Mutating a nanobody against an integrase family protein

Target, an integrase family protein from Pseudomonadota, possibly a single domain: MKTLSHSLEDYLALRRALGFKMNDAQRLLSRFLVFLEQQGSAHITSELALQWATQSPTTSPAEGARRLTLVRGFARFRAAIDPQTQIPAIGLLSARPPSVSG

Starting nanobody (VHH): QVQLVESGGGLVRPGGSLRLSCAASGSSIDDYVLGWYRQAPGKQRELVARILDERDTIYADSVKGRFTISRDNAKNAVYLQMNSLKPEDTAVYYCNAVDLFRGNKEYWGQGTQVTVSS

Predicted structure:
Amino acid sequence: MKTLSHSLEDYLALRRALGFKMNDAQRLLSRFLVFLEQQGSAHITSELALQWATQSPTTSPAEGARRLTLVRGFARFRAAIDPQTQIPAIGLLSARPPSVSG
Amino acid sequence: QVQLVESGGGLVRPGGSLRLSCAASGSSIDDYVLGWYRQAPGKQRELVARILDERDTIYADSVKGRFTISRDNAKNAVYLQMNSLKPEDTAVYYCNAVDLFRGNKEYWGQGTQVTVSS
């Protein structure tokens, strides 16, 4: 089975072939893969995606939502070859833009 | 399989504006890269704009600052706002979708005519 790192390279290559740079996605998803390795997991899980997206108390809700959106896209791609992949559900984190509410 | 239908083309004077719409059916556009291409008479089809999401867009140099691509996944639609139109923008405009999960398979609309003329 292809490694998670190899799958990330393929995932990014498909988007780069269409002209997108994907530098931010590569940076964040590479950090997520390091996190998975540190947790001893060979598979993407919704629990680990949530833990990674919210691991810092200073992470804004918008940044957490961005991280989960990136993981979700990659997890959908990875699921084609890894049946143990869990795809983080939309709404796993209440992902709303920060509001300037009165 | 996604089907794409363009609308909003027409005749406009130089300096004018048009908004093209592309309605998708048969599949959600969530997993697609969406784009607009154009083909003028006697020329090859060329990329005008392409959108992955709101933060990742590509524009041809000739339209930067004048055209804006956007998508509305809830309405299953993609748009091209065209401002400051020039005679050189005269072409048939095509909506395009690329399936990132099926080896970048492409789908095309039938096209809509845009004519910029005095």

The site is mostly helical. It includes a hydrophobic stretch of the target, running from Leu14 and Leu18 into a loop bearing Gly19, Phe20 and Met22, and the positive side chains of Arg15, Arg66 and Arg76. Residues are numbered sequentially along each chain, without an antibody numbering scheme. All structures and outcomes here are computed, and none has been checked by experiment. Each trial mutates the baseline, the best design up to that point.

Trial 1. Ile51Lys + Leu52Pro changes the binder's CDR2, where Ile51 grazes target Phe20 and Leu52 rests against Phe20 and Met22. The variant is far inferior by the score and has no reliable pose. Proline removes a backbone hydrogen-bond donor and lysine puts charge in a hydrophobic position, so either could distort the loop.

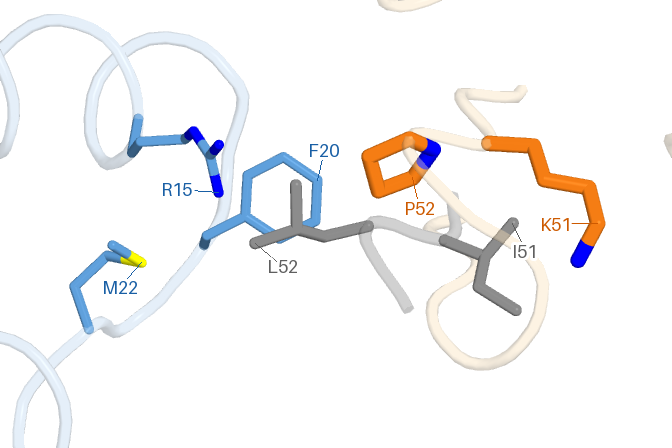
Ile51Lys + Leu52Pro near target Arg15, Phe20 and Met22, with old side chains gray, new ones orange and target residues blue. Here and below, any dashes link polar atoms that lie close in one sampled model; the text goes by what most predictions agree on, which may be fewer bonds.

Trial 2. Arg55Tyr replaces a CDR2 arginine that lies close to the like charge of target Arg66. Predicted affinity is essentially unchanged, and the baseline stays. Tyr55 packs against Arg66 and Thr69. Trading repulsion for packing looks favorable, and the contacts do not explain why no gain follows.

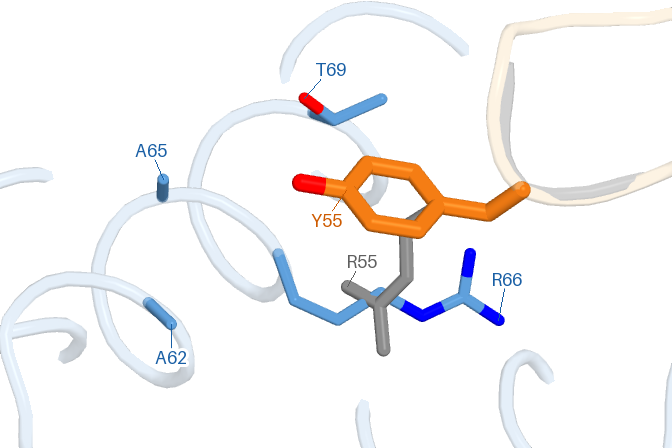
Arg55Tyr beside target Arg66 and Thr69, with the old binder overlaid on the new pose.

Trial 3. Asp53Asn removes the charge from a CDR2 residue with no consistent target contact. This is predicted to weaken binding greatly, and no dependable pose emerges. Since the two side chains are nearly the same size, the carboxylate itself probably matters, either for loop shape or for attraction to an arginine-rich site.

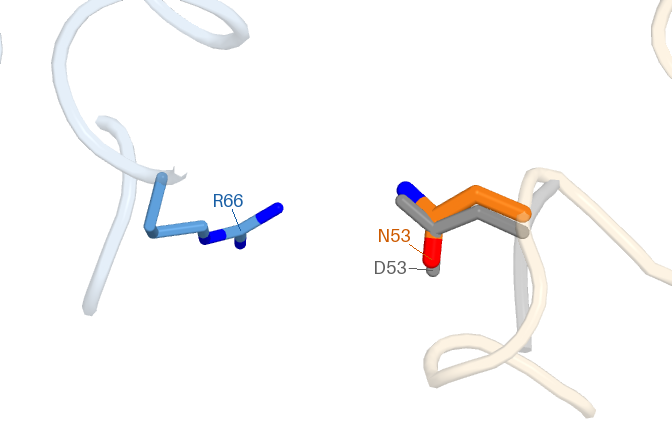
Asp53Asn and target Arg66, overlaid on the baseline pose.

Trial 4. Asp31Glu + Leu52Val + Ile58Arg alters three contacts. Asp31 in CDR1 forms a salt bridge with target Arg76, Leu52 meets Phe20 and Met22, and Ile58 in CDR2 lies against Gly19 and Phe20. Predicted affinity is much lower, and the binder cannot be placed with confidence. Arginine may suit the nonpolar loop surface poorly, but the three effects cannot be separated.

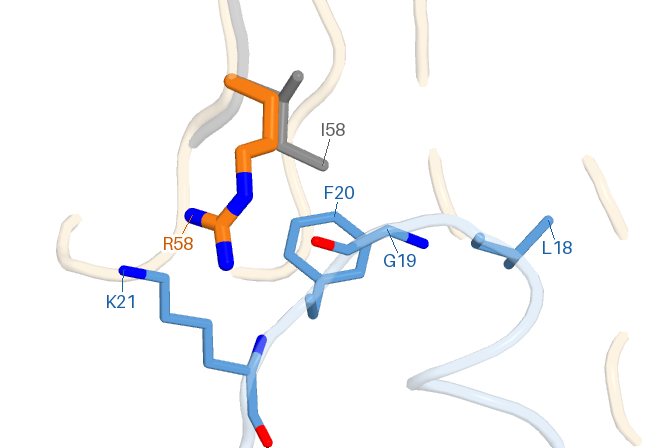
Ile58Arg near target Gly19, Phe20 and Lys21, overlaid on the baseline pose.

Trial 5. Asp30Glu + Arg55Tyr + Thr57Ile spans CDR1 and CDR2. Asp30 has no lasting contact, Arg55 sits near target Arg66, and Thr57 only brushes Phe20. The variant is superior by the score and becomes the baseline, with all three mutations. Glu30 forms salt bridges with target Arg72 and Arg76 and packs against Arg76. Tyr55 again meets Arg66 and Thr69, while Ile57 remains peripheral. Because Arg55Tyr was neutral alone, the longer reach of glutamate is a plausible contributor, though it is not isolated.

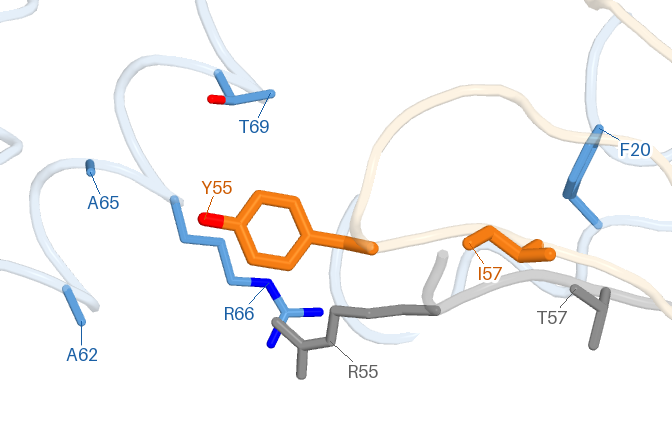
Arg55Tyr and Thr57Ile with target Phe20, Arg66 and Thr69.

Trial 6. Glu30Phe + Leu52Met replaces the acid bridging target Arg72 and Arg76, along with the leucine that now touches Arg15, Phe20 and Met22. Predicted affinity is lower. Met52 keeps the same neighbors, whereas Phe30 finds no stable partner. The lost salt bridges are the likelier cause, although methionine may contribute.

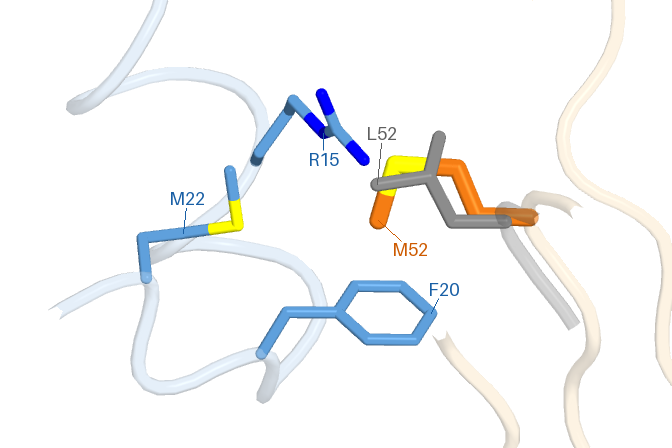
Leu52Met among target Arg15, Phe20 and Met22.

Trial 7. Arg50Ser + Leu52Phe changes two CDR2 residues. Arg50 hydrogen-bonds to the backbone of target Leu18 and packs against Leu18 and Phe20, and Leu52 contacts Arg15, Phe20 and Met22. The pair is predicted to weaken binding sharply. Ser50 scarcely reaches Phe20, and Phe52 exchanges Met22 for Gly73. Binder Asp56 gains a salt bridge with Arg15, but Glu30 loses its bridge to Arg72 and its packing on Arg76. Serine probably gives up an anchor, and the ring at 52 may shift the fit.

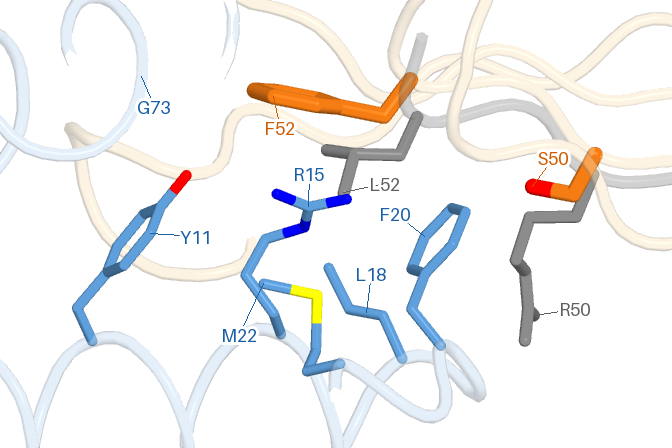
Arg50Ser + Leu52Phe with target Arg15, Leu18, Phe20, Met22 and Gly73.

Trial 8. Leu34Met changes a CDR1 residue that has no regular contact with the target. The score is about level, so Leu34 stays. Met34 makes no steady contact either. This position usually points into the nanobody core, where a similar hydrophobic residue could be tolerated.

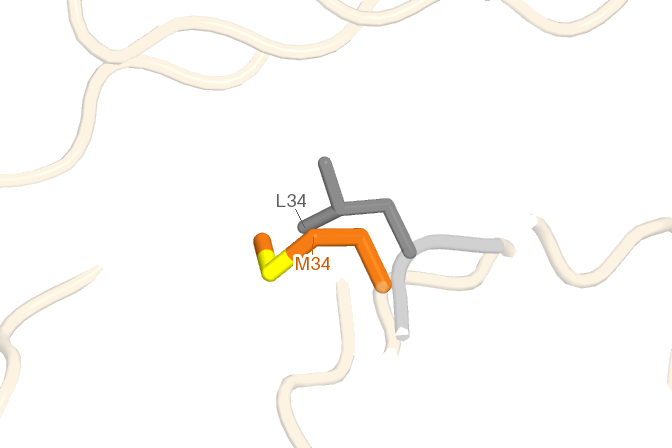
Leu34Met, with no target residue near enough to be drawn.

Trial 9. Asp53Gln + Asp56Tyr + Ile57Val falls within CDR2. Asp53 lightly touches target Thr69, Asp56 packs against Phe20, and Ile57 skims Phe20. By the score the variant is far inferior, and its placement is unreliable. The loop loses two negative charges facing a basic site. Given trial 3, the change at 53 might be enough, but it is not tested separately here.

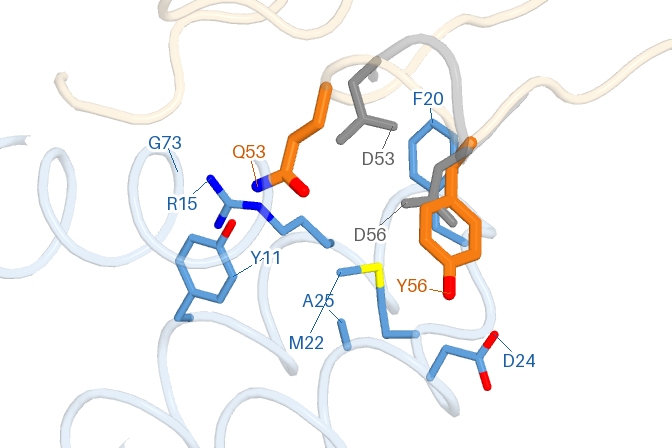
Asp53Gln and Asp56Tyr near target Arg15, Phe20 and Met22, overlaid on the baseline pose.

Trial 10. Glu54Ser + Phe101Val shrinks two side chains. Glu54 in CDR2 just reaches target Thr69, and Phe101 in CDR3 lies against Arg76 and Phe77. Predicted affinity hardly moves, and neither mutation is kept. Ser54 has no steady contact, and Val101 only brushes Arg76, Phe77 and Ala80. Unless the effects cancel, neither the acid at 54 nor the ring at 101 seems essential in this baseline.

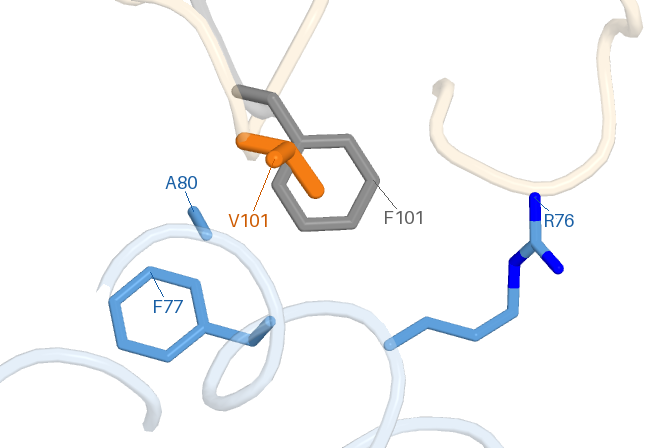
Phe101Val beside target Arg76, Phe77 and Ala80.

Trial 11. Tyr55Ala removes the ring that packs against target Arg66 and Thr69. This is predicted to weaken binding. Ala55 has no consistent contact, and binder Leu52 loses its packing on Arg15, although Asn104 gains packing on Leu14. Tyrosine was no better than arginine in trial 2, so the advantage over alanine may lie in having a side chain long enough to reach this helix.

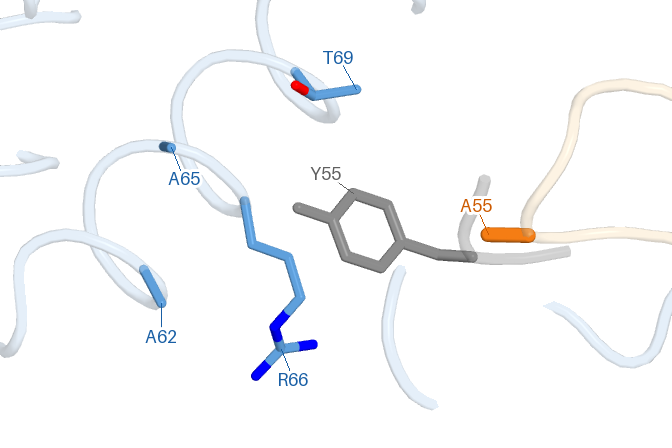
Tyr55Ala opposite target Ala62, Ala65, Arg66 and Thr69.

Trial 12. Leu52Ala trims the CDR2 residue touching target Arg15, Phe20 and Met22. Predicted affinity is higher, and this becomes the baseline. Ala52 keeps Arg15 and Phe20 but releases Met22. Binder Asp53 and Asp56 now form salt bridges with Arg15, and Glu54 hydrogen-bonds to Thr69, while Glu30 loses its bridge to Arg72. The smaller side chain probably lets the acidic loop settle closer to the target, repaying the lost packing.

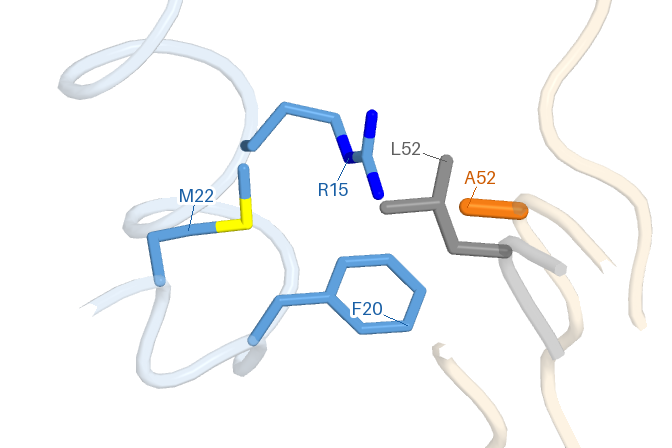
Leu52Ala with target Arg15, Phe20 and Met22.

Trial 13. Ile57Leu + Leu100Ser changes Ile57, at the edge of target Phe20, and the CDR3 leucine that packs against Tyr11, Leu14 and Arg15. The variant is comparable by the score and is not carried forward. Leu57 stays peripheral, Ser100 makes only glancing contacts with Leu14, Arg15, Leu18 and Phe77, and both aspartate bridges to Arg15 disappear. The contacts do not explain the level result, which cautions against crediting those bridges alone for trial 12.

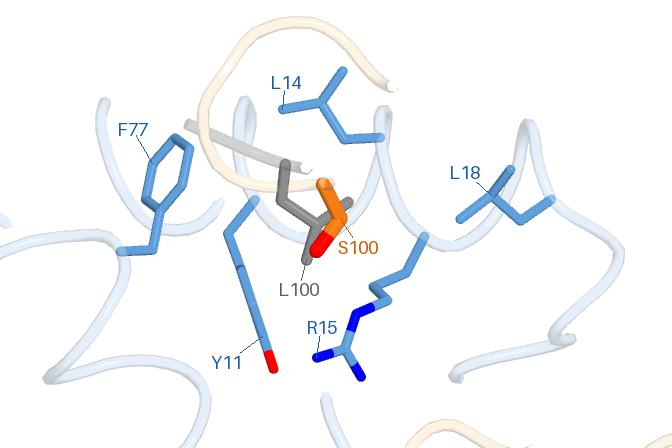
Leu100Ser among target Tyr11, Leu14, Arg15, Leu18 and Phe77.

Trial 14. Ile58Leu + Phe101Leu alters the CDR2 contact with target Gly19 and Phe20 and the CDR3 contact with Arg76 and Phe77. Together they are predicted to strengthen binding, and both enter the baseline. Leu58 keeps the same partners, Leu101 packs against Phe77 and Ala80, and binder Glu54 adds packing on Thr69. Leucine may fit the nonpolar patch by Phe77 better than a rigid ring, with more reach than valine, but either mutation could supply the gain.

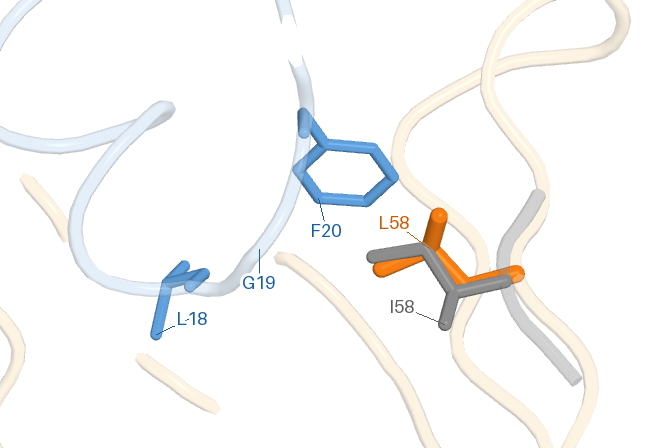
Ile58Leu beside target Leu18, Gly19 and Phe20.

Trial 15. Leu100Gly + Gly103Pro + Asn104Gly reworks CDR3. Leu100 packs against target Tyr11, Leu14 and Arg15, and Gly103 grazes Leu14. Asn104 hydrogen-bonds to the Leu14 backbone and packs against Leu14 and Leu18. The result is inferior by the score. Pro103 gains packing on Leu14, but Gly100 only skims Leu14 and Phe77, and Gly104 loses steady contact. Since serine at 100 was tolerated in trial 13, the missing asparagine or an altered loop backbone may matter more.

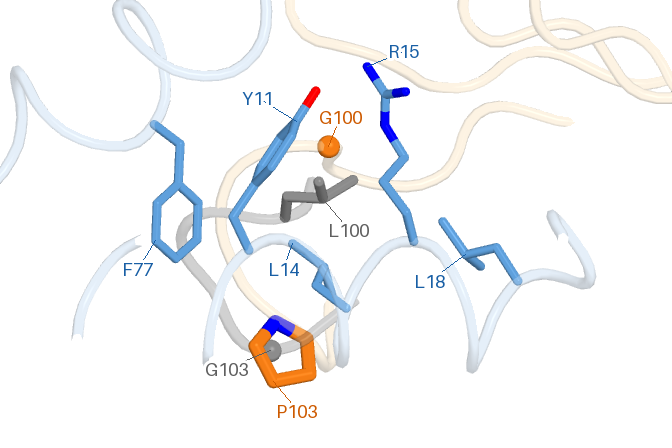
Leu100Gly and Gly103Pro near target Tyr11, Leu14, Arg15 and Phe77.

Trial 16. Val33Phe enlarges a CDR1 residue seated against target Leu18 and Phe20. Predicted affinity is far lower. Phe33 contacts Leu14, Arg15 and Leu18 but no longer Phe20. Elsewhere, binder Glu54 loses its packing on Thr69, Leu100 on Arg15, and Leu101 on Phe77. The ring is probably too large for this central position and pushes the neighboring loops out of place.

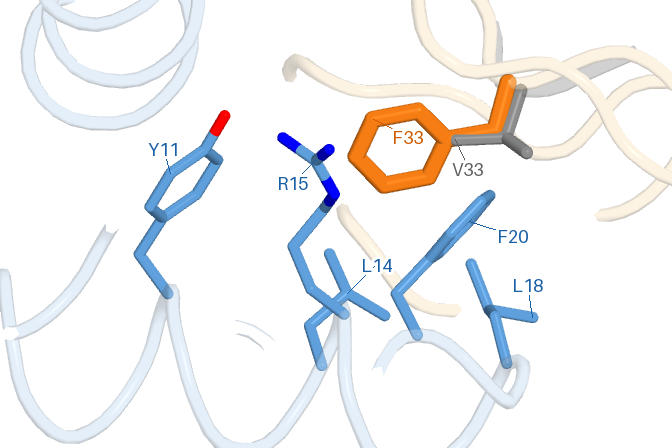
Val33Phe among target Leu14, Arg15, Leu18 and Phe20.

Trial 17. Ala52Leu + Tyr55Arg + Leu101Phe restores three starting residues. In the baseline, Ala52 touches target Phe20, Tyr55 meets Arg66 and Thr69, and Leu101 meets Phe77 and Ala80. The combination is predicted to weaken binding greatly. Leu52 regains Met22, Arg55 packs against the like-charged Arg66, and Phe101 returns to Arg76 and Phe77. Binder Glu30 recovers its bridge to Arg72, but Asp53 loses Arg15 and Thr69, and Glu54 loses its hydrogen bond. This largely mirrors trial 12, suggesting that bulk at 52 accounts for part of the loss.

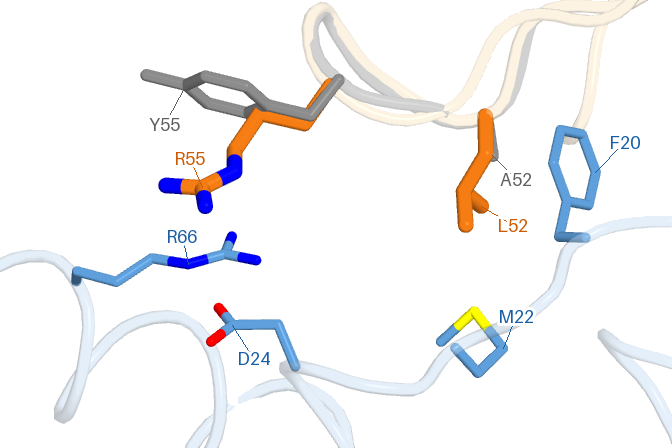
Ala52Leu and Tyr55Arg with target Phe20, Met22 and Arg66, the old binder overlaid on the new pose.

Trial 18. Arg50Val + Asp53Ser + Asn104Asp changes three polar contacts. Arg50 and Asn104 hydrogen-bond to the backbones of target Leu18 and Leu14, respectively, while Asp53 bridges Arg15 and packs against Thr69. The variant is far inferior by the score, with no trustworthy pose. Valine and aspartate cannot donate those side-chain hydrogen bonds, and serine lacks the charge at 53, so any of the three could be responsible.

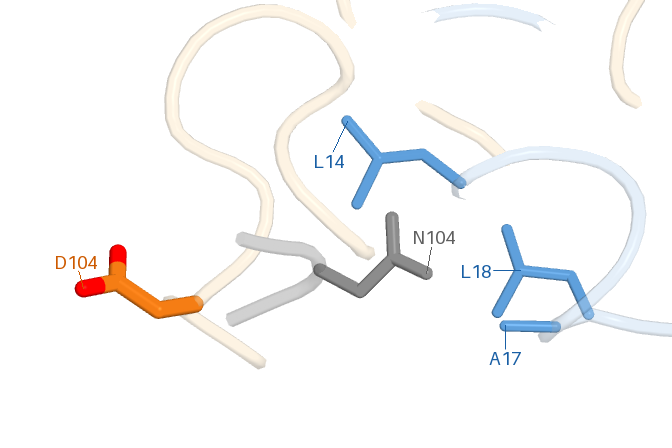
Asn104Asp near target Leu14, Ala17 and Leu18, overlaid on the baseline pose.

The best design overall is the baseline from trial 14, carrying Asp30Glu + Leu52Ala + Arg55Tyr + Thr57Ile + Ile58Leu + Phe101Leu. It is far superior to the start by the score, and its interface is predicted with confidence.

Final nanobody: QVQLVESGGGLVRPGGSLRLSCAASGSSIEDYVLGWYRQAPGKQRELVARIADEYDILYADSVKGRFTISRDNAKNAVYLQMNSLKPEDTAVYYCNAVDLLRGNKEYWGQGTQVTVSS

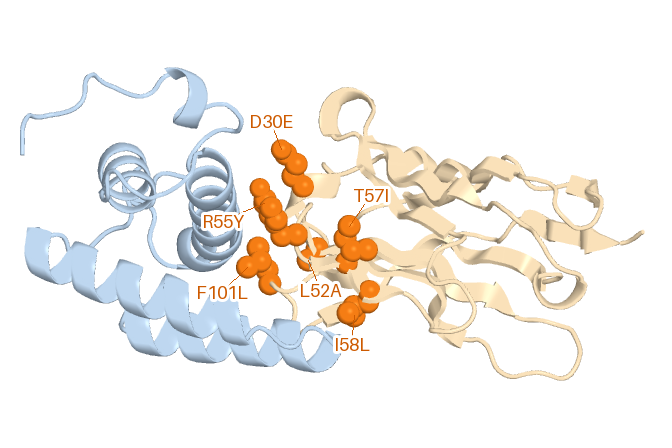
The whole final complex, with the target pale blue, the binder pale orange and side chains that differ from the start as orange spheres.

The predictions favor a close, uncrowded fit around target Leu18 and Phe20. On the binder, that means a compact Val33, a small Ala52 and aliphatic residues at 58 and 98. Arg50 and Asn104 donate hydrogen bonds to the target backbone at Leu18 and Leu14 and appear worth keeping, although neither was changed alone.

Around this center, the predictions favor acids facing the target's arginines: Glu30 and Asp31 at Arg76, and Asp53 and Asp56 at Arg15. The evidence is strongest for Asp53, where even asparagine is heavily penalized. Tyrosine at 55 covers Arg66 and Thr69, and leucine at 101 suits Phe77 and Ala80. Positions 34, 54, 57 and 100 seem more forgiving in the backgrounds tried. The changes to avoid are an aromatic ring at 33, bulk at 52, loss of charge at 53, alanine at 55 and, less certainly, removal of the hydrogen-bond donors at 50 and 104.